# Mutating a minibinder against CheW

The target was CheW from Gammaproteobacteria, a coupling protein in bacterial chemotaxis. The site spanned its N-terminal helix and a neighboring surface made largely of strands.

Target sequence: MTETTSADLLRLLQNIESRSHQYAVGLPKQKIQQYWEGVLFSISGMGVIAPLEEVKEILNYPEGVTRVPGTQAWMLGMANIRGNLLPLIDLQKFLGGAPVVIGRRSRVLVINHQGLYSGLLVGDVQGMRHFLEEQRSVVPALPDTIRQFVQGAYEIEGAIRPVFSMNLLSENTEFRVASV

Starting 94-residue minibinder: NELEKLIESLYEFMNKNFNKVYDKLKRSDIDDYEEIFDRLERIFDKFIDKSMKRFAREANMDDVDEYFKIKNEIKSFMKRKIRKYKNKAKKLFQ

A model of the two together, with the target as the first chain:
């Protein structure tokens, strides 16, 4: 081998991508079952679960949040996260509730969908949960402000928890305006 | 321990393929090494995301802080390696 072409490098990258996918999904029989994971938290005392794949990162409430004058009350400000500016939104307040109380169980859920990069302050984060997709149940009765973002439910410890979609939130016109 | 072995194999996979890409780049006239390593970074970013979901499921992990801590550590390693190899390639083509 005296010379490598750009086609050879492209083929190597494609091979690496294929092998990485096979490694990531595991043994062939795993594609028989569809798994689902989510992050459990609260909105105004209601337990909800967000798809894990829709959350890029979880942070503690950052130091040095800079308030942006003239913005809505749910726009908490801007934070510098490893050199990138992250707008912080109080999700509960955006949905018409009281402000999130920042404390030991509160977190910022980082989302990045269709060009929207935003941090959602949420309360009472209780961890992650694992399901089979087939365990998804019907949506319970919910306030309109929350229902528009819900894509089903799972039963967790005897209670039905709505699946709150960050992707649906990110696509919502009012939210996108709030995140600027 | 089981989780540690899975994570170690993920690092090994990435390290082997960093070396393969760089070795082929050294044998080539191609000076667009930035795009090559940017593509590799995107491949590994998805690889880390998908692998960590499987690892957490197999380990029955419920601690979301630990999940993201581990994932962020692995991505930080990957990004440092990308930067390192871009610098090595830059010197190769100067």

All structures and outcomes here were predicted by computation, and none was checked by experiment. Each design was made from, and compared with, the best so far, called the template. Mutations always refer to the binder.

## Design 1: K20E+K50R

K20E+K50R gave a predicted gain and became the template. In helix 1, K20 had sat near the like charge of target R19; glutamate formed a salt bridge there and touched target L12. In helix 2, K50 had hydrogen-bonded to target H21, whereas arginine lay against it and bonded to target S20, including its backbone. Either change could have helped.

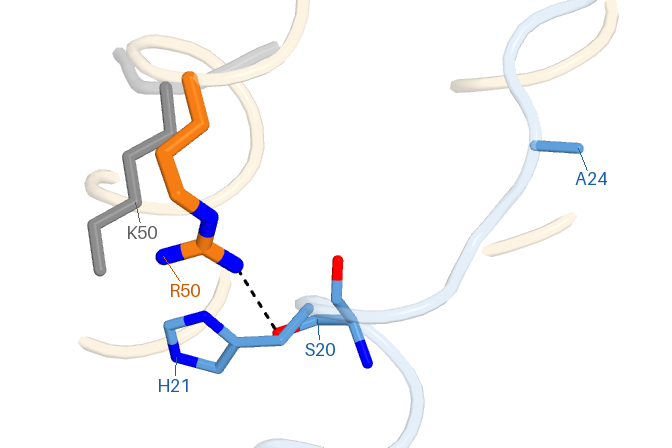
K50R beside target S20, H21 and A24, with the old side chain gray, the new one orange and target residues blue. Dashes in these pictures mark polar contacts in a single prediction; the description keeps to bonds found in a majority of the models.

## Design 2: E20R+D65L

E20R+D65L made no appreciable predicted difference, so the template stayed. Arginine traded the salt bridge with target R19 for a hydrogen bond to target N15. In helix 3, leucine gave up the bridge to target R107 and met target I58. Either the bridges mattered little or the new contacts compensated.

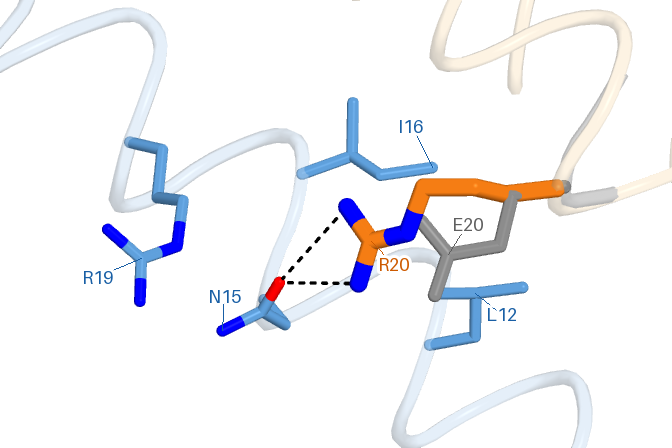
E20R with target L12, N15, I16 and R19.

## Design 3: R27H+I30L

R27H+I30L performed like the template in silico and was not kept. Histidine in helix 1 retained the backbone hydrogen bond to target T4 and added another bond to that residue. In the following loop, leucine held target L9 but lost target T5 and S6.

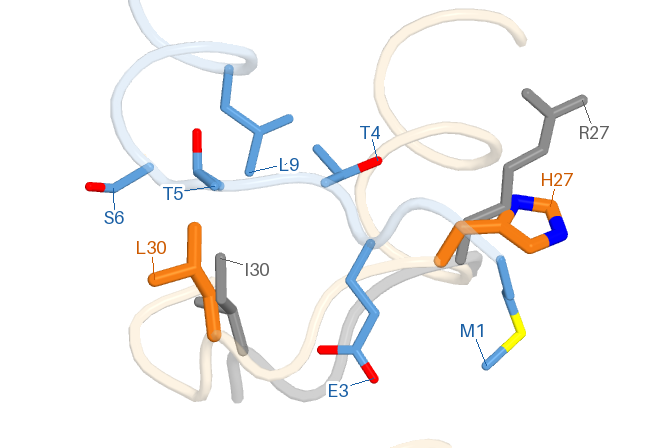
R27H and I30L near target T4, T5, S6 and L9.

## Design 4: V21M+F68I

V21M+F68I produced a large predicted loss. Methionine in helix 1 reached target L13 as well as L12. In helix 3, F68 had spread across target L52, V55, K56, E57 and I58, but isoleucine reached only I58. Losing the broad aromatic ring was the likelier cause.

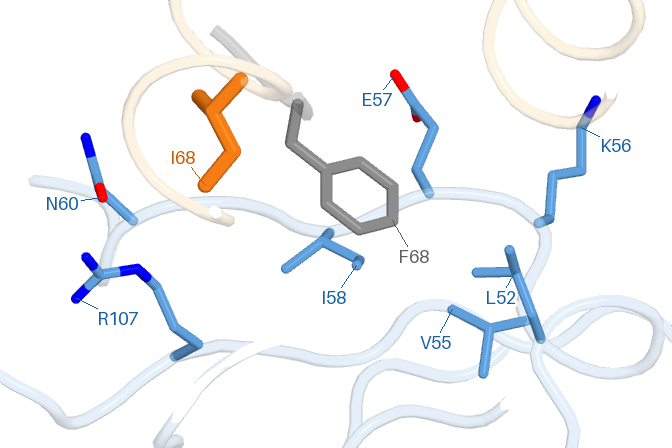
F68I with target L52 and V55 through I58.

## Design 5: R39Y+I43V

R39Y+I43V, both in helix 2, underperformed in silico. Tyrosine stayed against target L13 and added a hydrogen bond to target E17. The shorter valine kept E17 but no longer reached L13, suggesting that the new bond could not offset thinner hydrophobic packing.

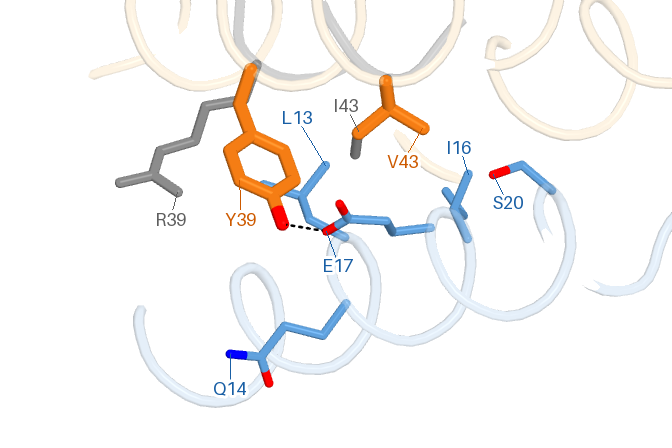
R39Y and I43V facing target L13, I16 and E17.

## Design 6: K53N+F68I

With K53N+F68I, the design was expected to be a much weaker binder. Asparagine in helix 2 lost the lysine's salt bridge to target E53 and its contact with target E37. Isoleucine again touched only target I58. A second large loss with F68I cast suspicion on that mutation, though it was never tried alone.

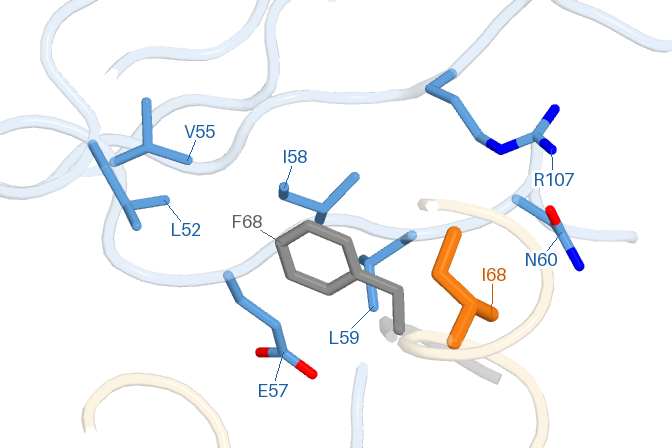
F68I near target L52, V55, E57 and I58.

## Design 7: R50Q+E58P

R50Q+E58P underperformed by a wide margin in silico. Glutamine lost the hydrogen bonds to target S20 and only grazed target H21 and A24. At binder position 58, contact moved from target L27 to M128. Proline lacks a backbone amide hydrogen and may have disturbed helix 2, so either mutation could have been responsible.

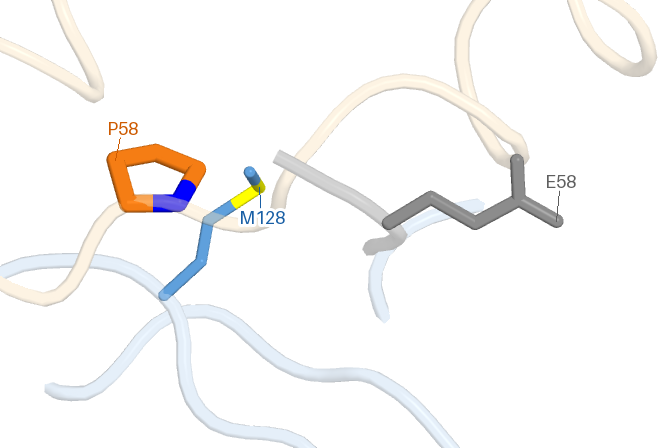
E58P beside target M128, with the old binder overlaid on the new pose.

## Design 8: I30V+R39T

I30V+R39T was predicted to be neutral, and the template stood. Valine in the loop lost target T5 but retained S6 and L9, while threonine in helix 2 still met target L13. Both positions apparently tolerated smaller side chains.

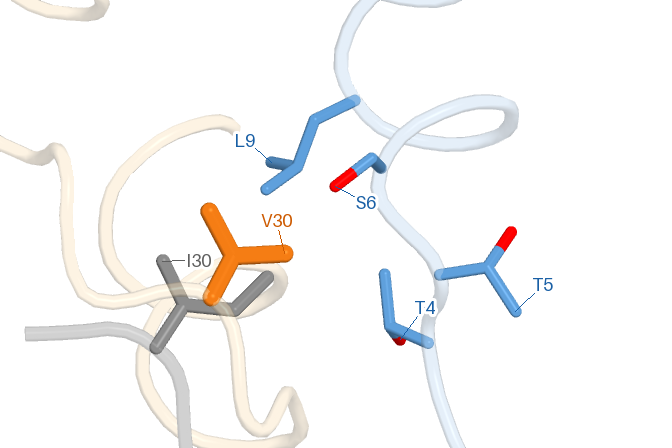
I30V with target T4, T5, S6 and L9.

## Design 9: L25I+I43R

L25I+I43R brought a predicted loss. In helix 1, L25 had only brushed target L9, and isoleucine made no lasting contact. Arginine lost the hold that I43 had on target L13 and E17, and the binder shifted. A long, charged side chain probably suited this partly hydrophobic spot poorly.

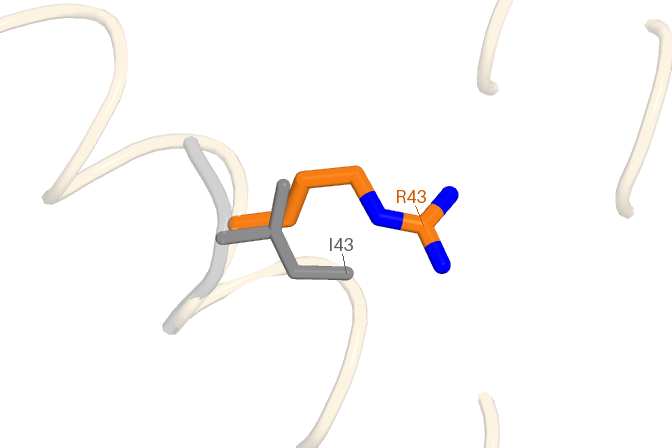
I43R with the old binder overlaid on the new pose and no target residue near enough to draw.

## Design 10: E58Q+D62T

E58Q+D62T matched the template in silico without replacing it. Glutamine dropped the contact with target L27. In the loop before helix 3, threonine preserved the hydrogen bond to target M128, which joined the two backbones and so did not require aspartate.

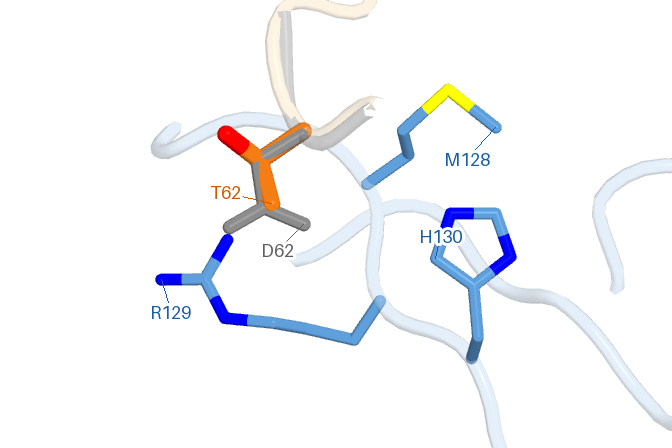
D62T alongside target M128, R129 and H130.

## Design 11: E20W+F68Q

E20W+F68Q was expected to be a weaker binder. Tryptophan lay against target L12 and N15 but could not form the salt bridge to R19. Glutamine touched target E57 and I58 and hydrogen-bonded to the I58 backbone, yet left L52, V55 and K56. That polar bond may have only partly replaced the ring's packing.

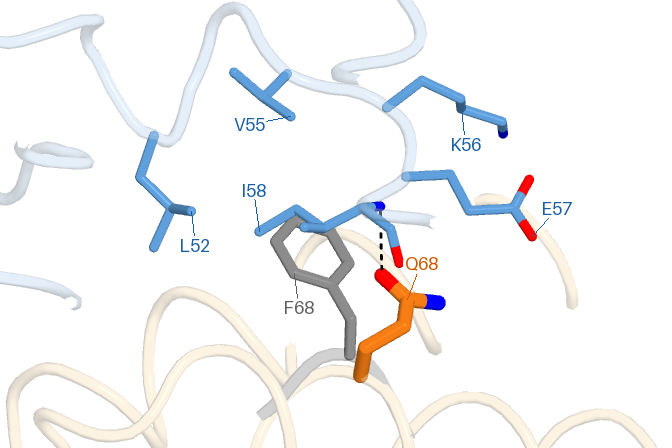
F68Q with target L52, V55, K56, E57 and I58.

## Design 12: L40V+A56L

L40V+A56L underperformed in silico. In helix 2, L40 had rested against target L13 and I16, whereas valine scarcely reached L13. Leucine at binder position 56 made fuller contact with target M128 and H130, but binder M61 lost its hydrogen bond to H130. Reduced hydrophobic cover or crowding near the strand could explain the result.

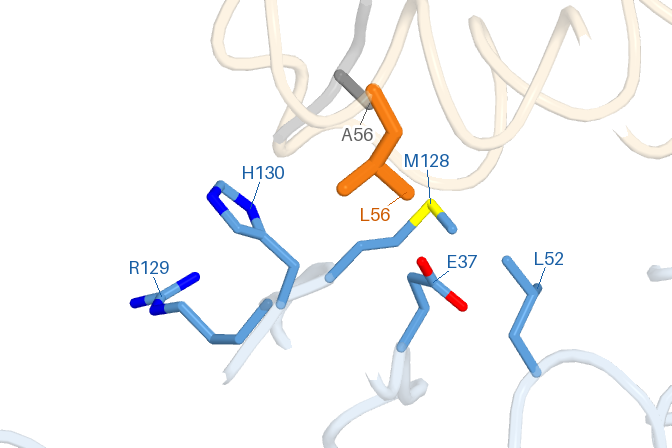
A56L near target M128, R129 and H130.

## Design 13: L40K+F68V

L40K+F68V led to a large predicted loss. Lysine made no stable contact where leucine had covered target L13 and I16, and valine retained only target I58. The binder took a different pose, plausibly because hydrophobic packing was disrupted on both parts of the site.

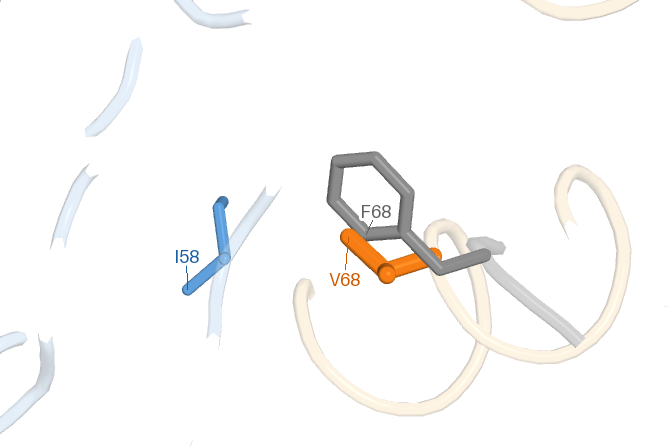
F68V beside target I58, with the old binder overlaid on the new pose.

## Design 14: Y67W+F68W

Y67W+F68W, both in helix 3, was expected to be a far weaker binder. W67 kept the tyrosine's contacts with target L52 and M128, and W68 kept all of the phenylalanine's except target K56. These contacts hardly explained so large a drop. The bulkier rings may have strained the fit, since the salt bridge to target E53 and hydrogen bonds to target T4 and H130 also disappeared.

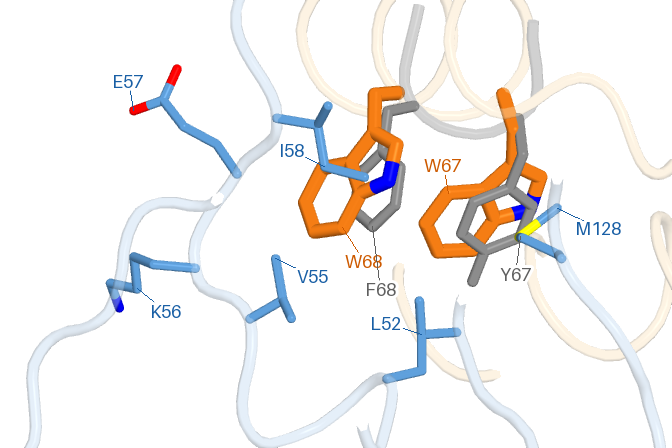
Y67W and F68W with target L52, V55 through I58, and M128.

## Design 15: L6F+R27K

L6F+R27K, both in helix 1, left predicted performance about level and was not carried forward. Phenylalanine met target V25 as leucine had. Lysine kept the backbone hydrogen bond to target T4, consistent with that bond being indifferent to the side chain.

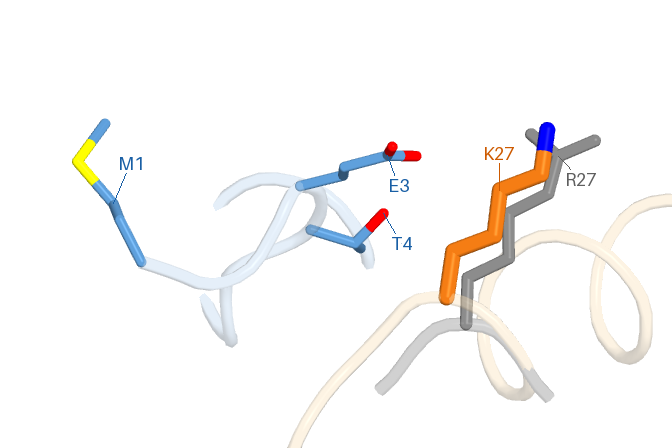
R27K near target M1, E3 and T4.

## Design 16: N17S+K24L

N17S+K24L outperformed the template in silico and replaced it. Both lay in helix 1. Serine stayed against target I16 but lost the hydrogen bond to target R19. K24 had touched only target L12, while leucine also reached D8 and L9. A better match to the target's exposed leucines was the likely benefit, although the mutations were not separated.

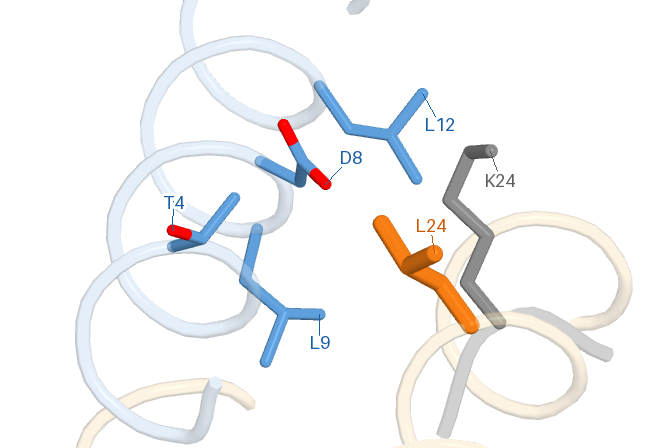
K24L with target T4, D8, L9 and L12.

## Design 17: S51Q+F68L

S51Q+F68L caused a large predicted loss. In helix 2, S51 had made no persistent contact, and glutamine added a hydrogen bond to the backbone of target Y23. Leucine kept target E57 and I58 but lost L52, V55 and K56, suggesting that hydrophobicity alone could not stand in for the ring's shape.

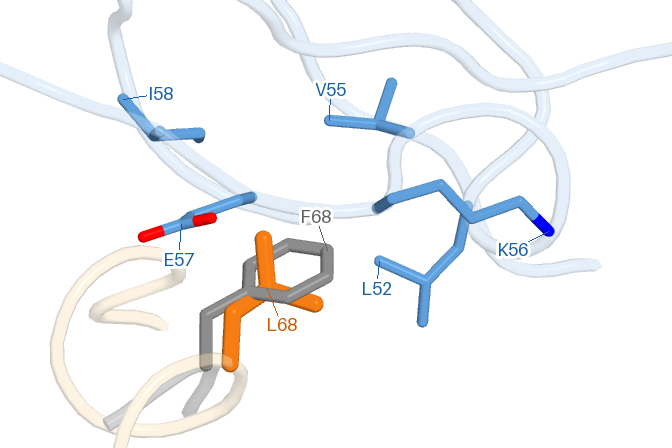
F68L with target L52, V55, K56, E57 and I58.

## The final design

Design 16 was the best overall. It carried N17S+K20E+K24L+K50R, had a confidently modelled interface and was expected to be a much stronger binder than the starting design.

Final sequence: NELEKLIESLYEFMNKSFNEVYDLLKRSDIDDYEEIFDRLERIFDKFIDRSMKRFAREANMDDVDEYFKIKNEIKSFMKRKIRKYKNKAKKLFQ

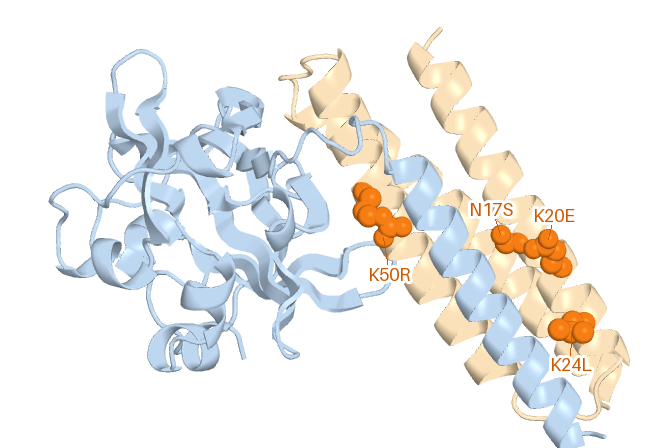
The final complex, with the target pale blue, the binder pale orange and side chains that differ from the start as orange spheres.

## What this target wants from a binder

The predictions favored hydrophobic cover of target L9, L12, L13 and I16, supplied by binder F13, V21, L24, I36, L40 and I43. Designs that shortened or charged binder positions 40 or 43 lost ground.

On the strand surface, they favored phenylalanine at binder position 68, spanning target L52 and V55 through I58, with binder V64 and Y67 alongside. Every design replacing F68, whether with an aliphatic, polar or larger aromatic residue, underperformed, though each carried a second mutation.

Among polar contacts, the favored design had binder R50 bonding to target S20, and binder E20 and K53 pairing with target R19 and E53, although arginine at position 20 was tolerated alongside D65L. Binder positions 27, 30 and 62 accepted substitutions. The predictions argued for avoiding proline in helix 2, and against giving up hydrophobic packing for an extra hydrogen bond.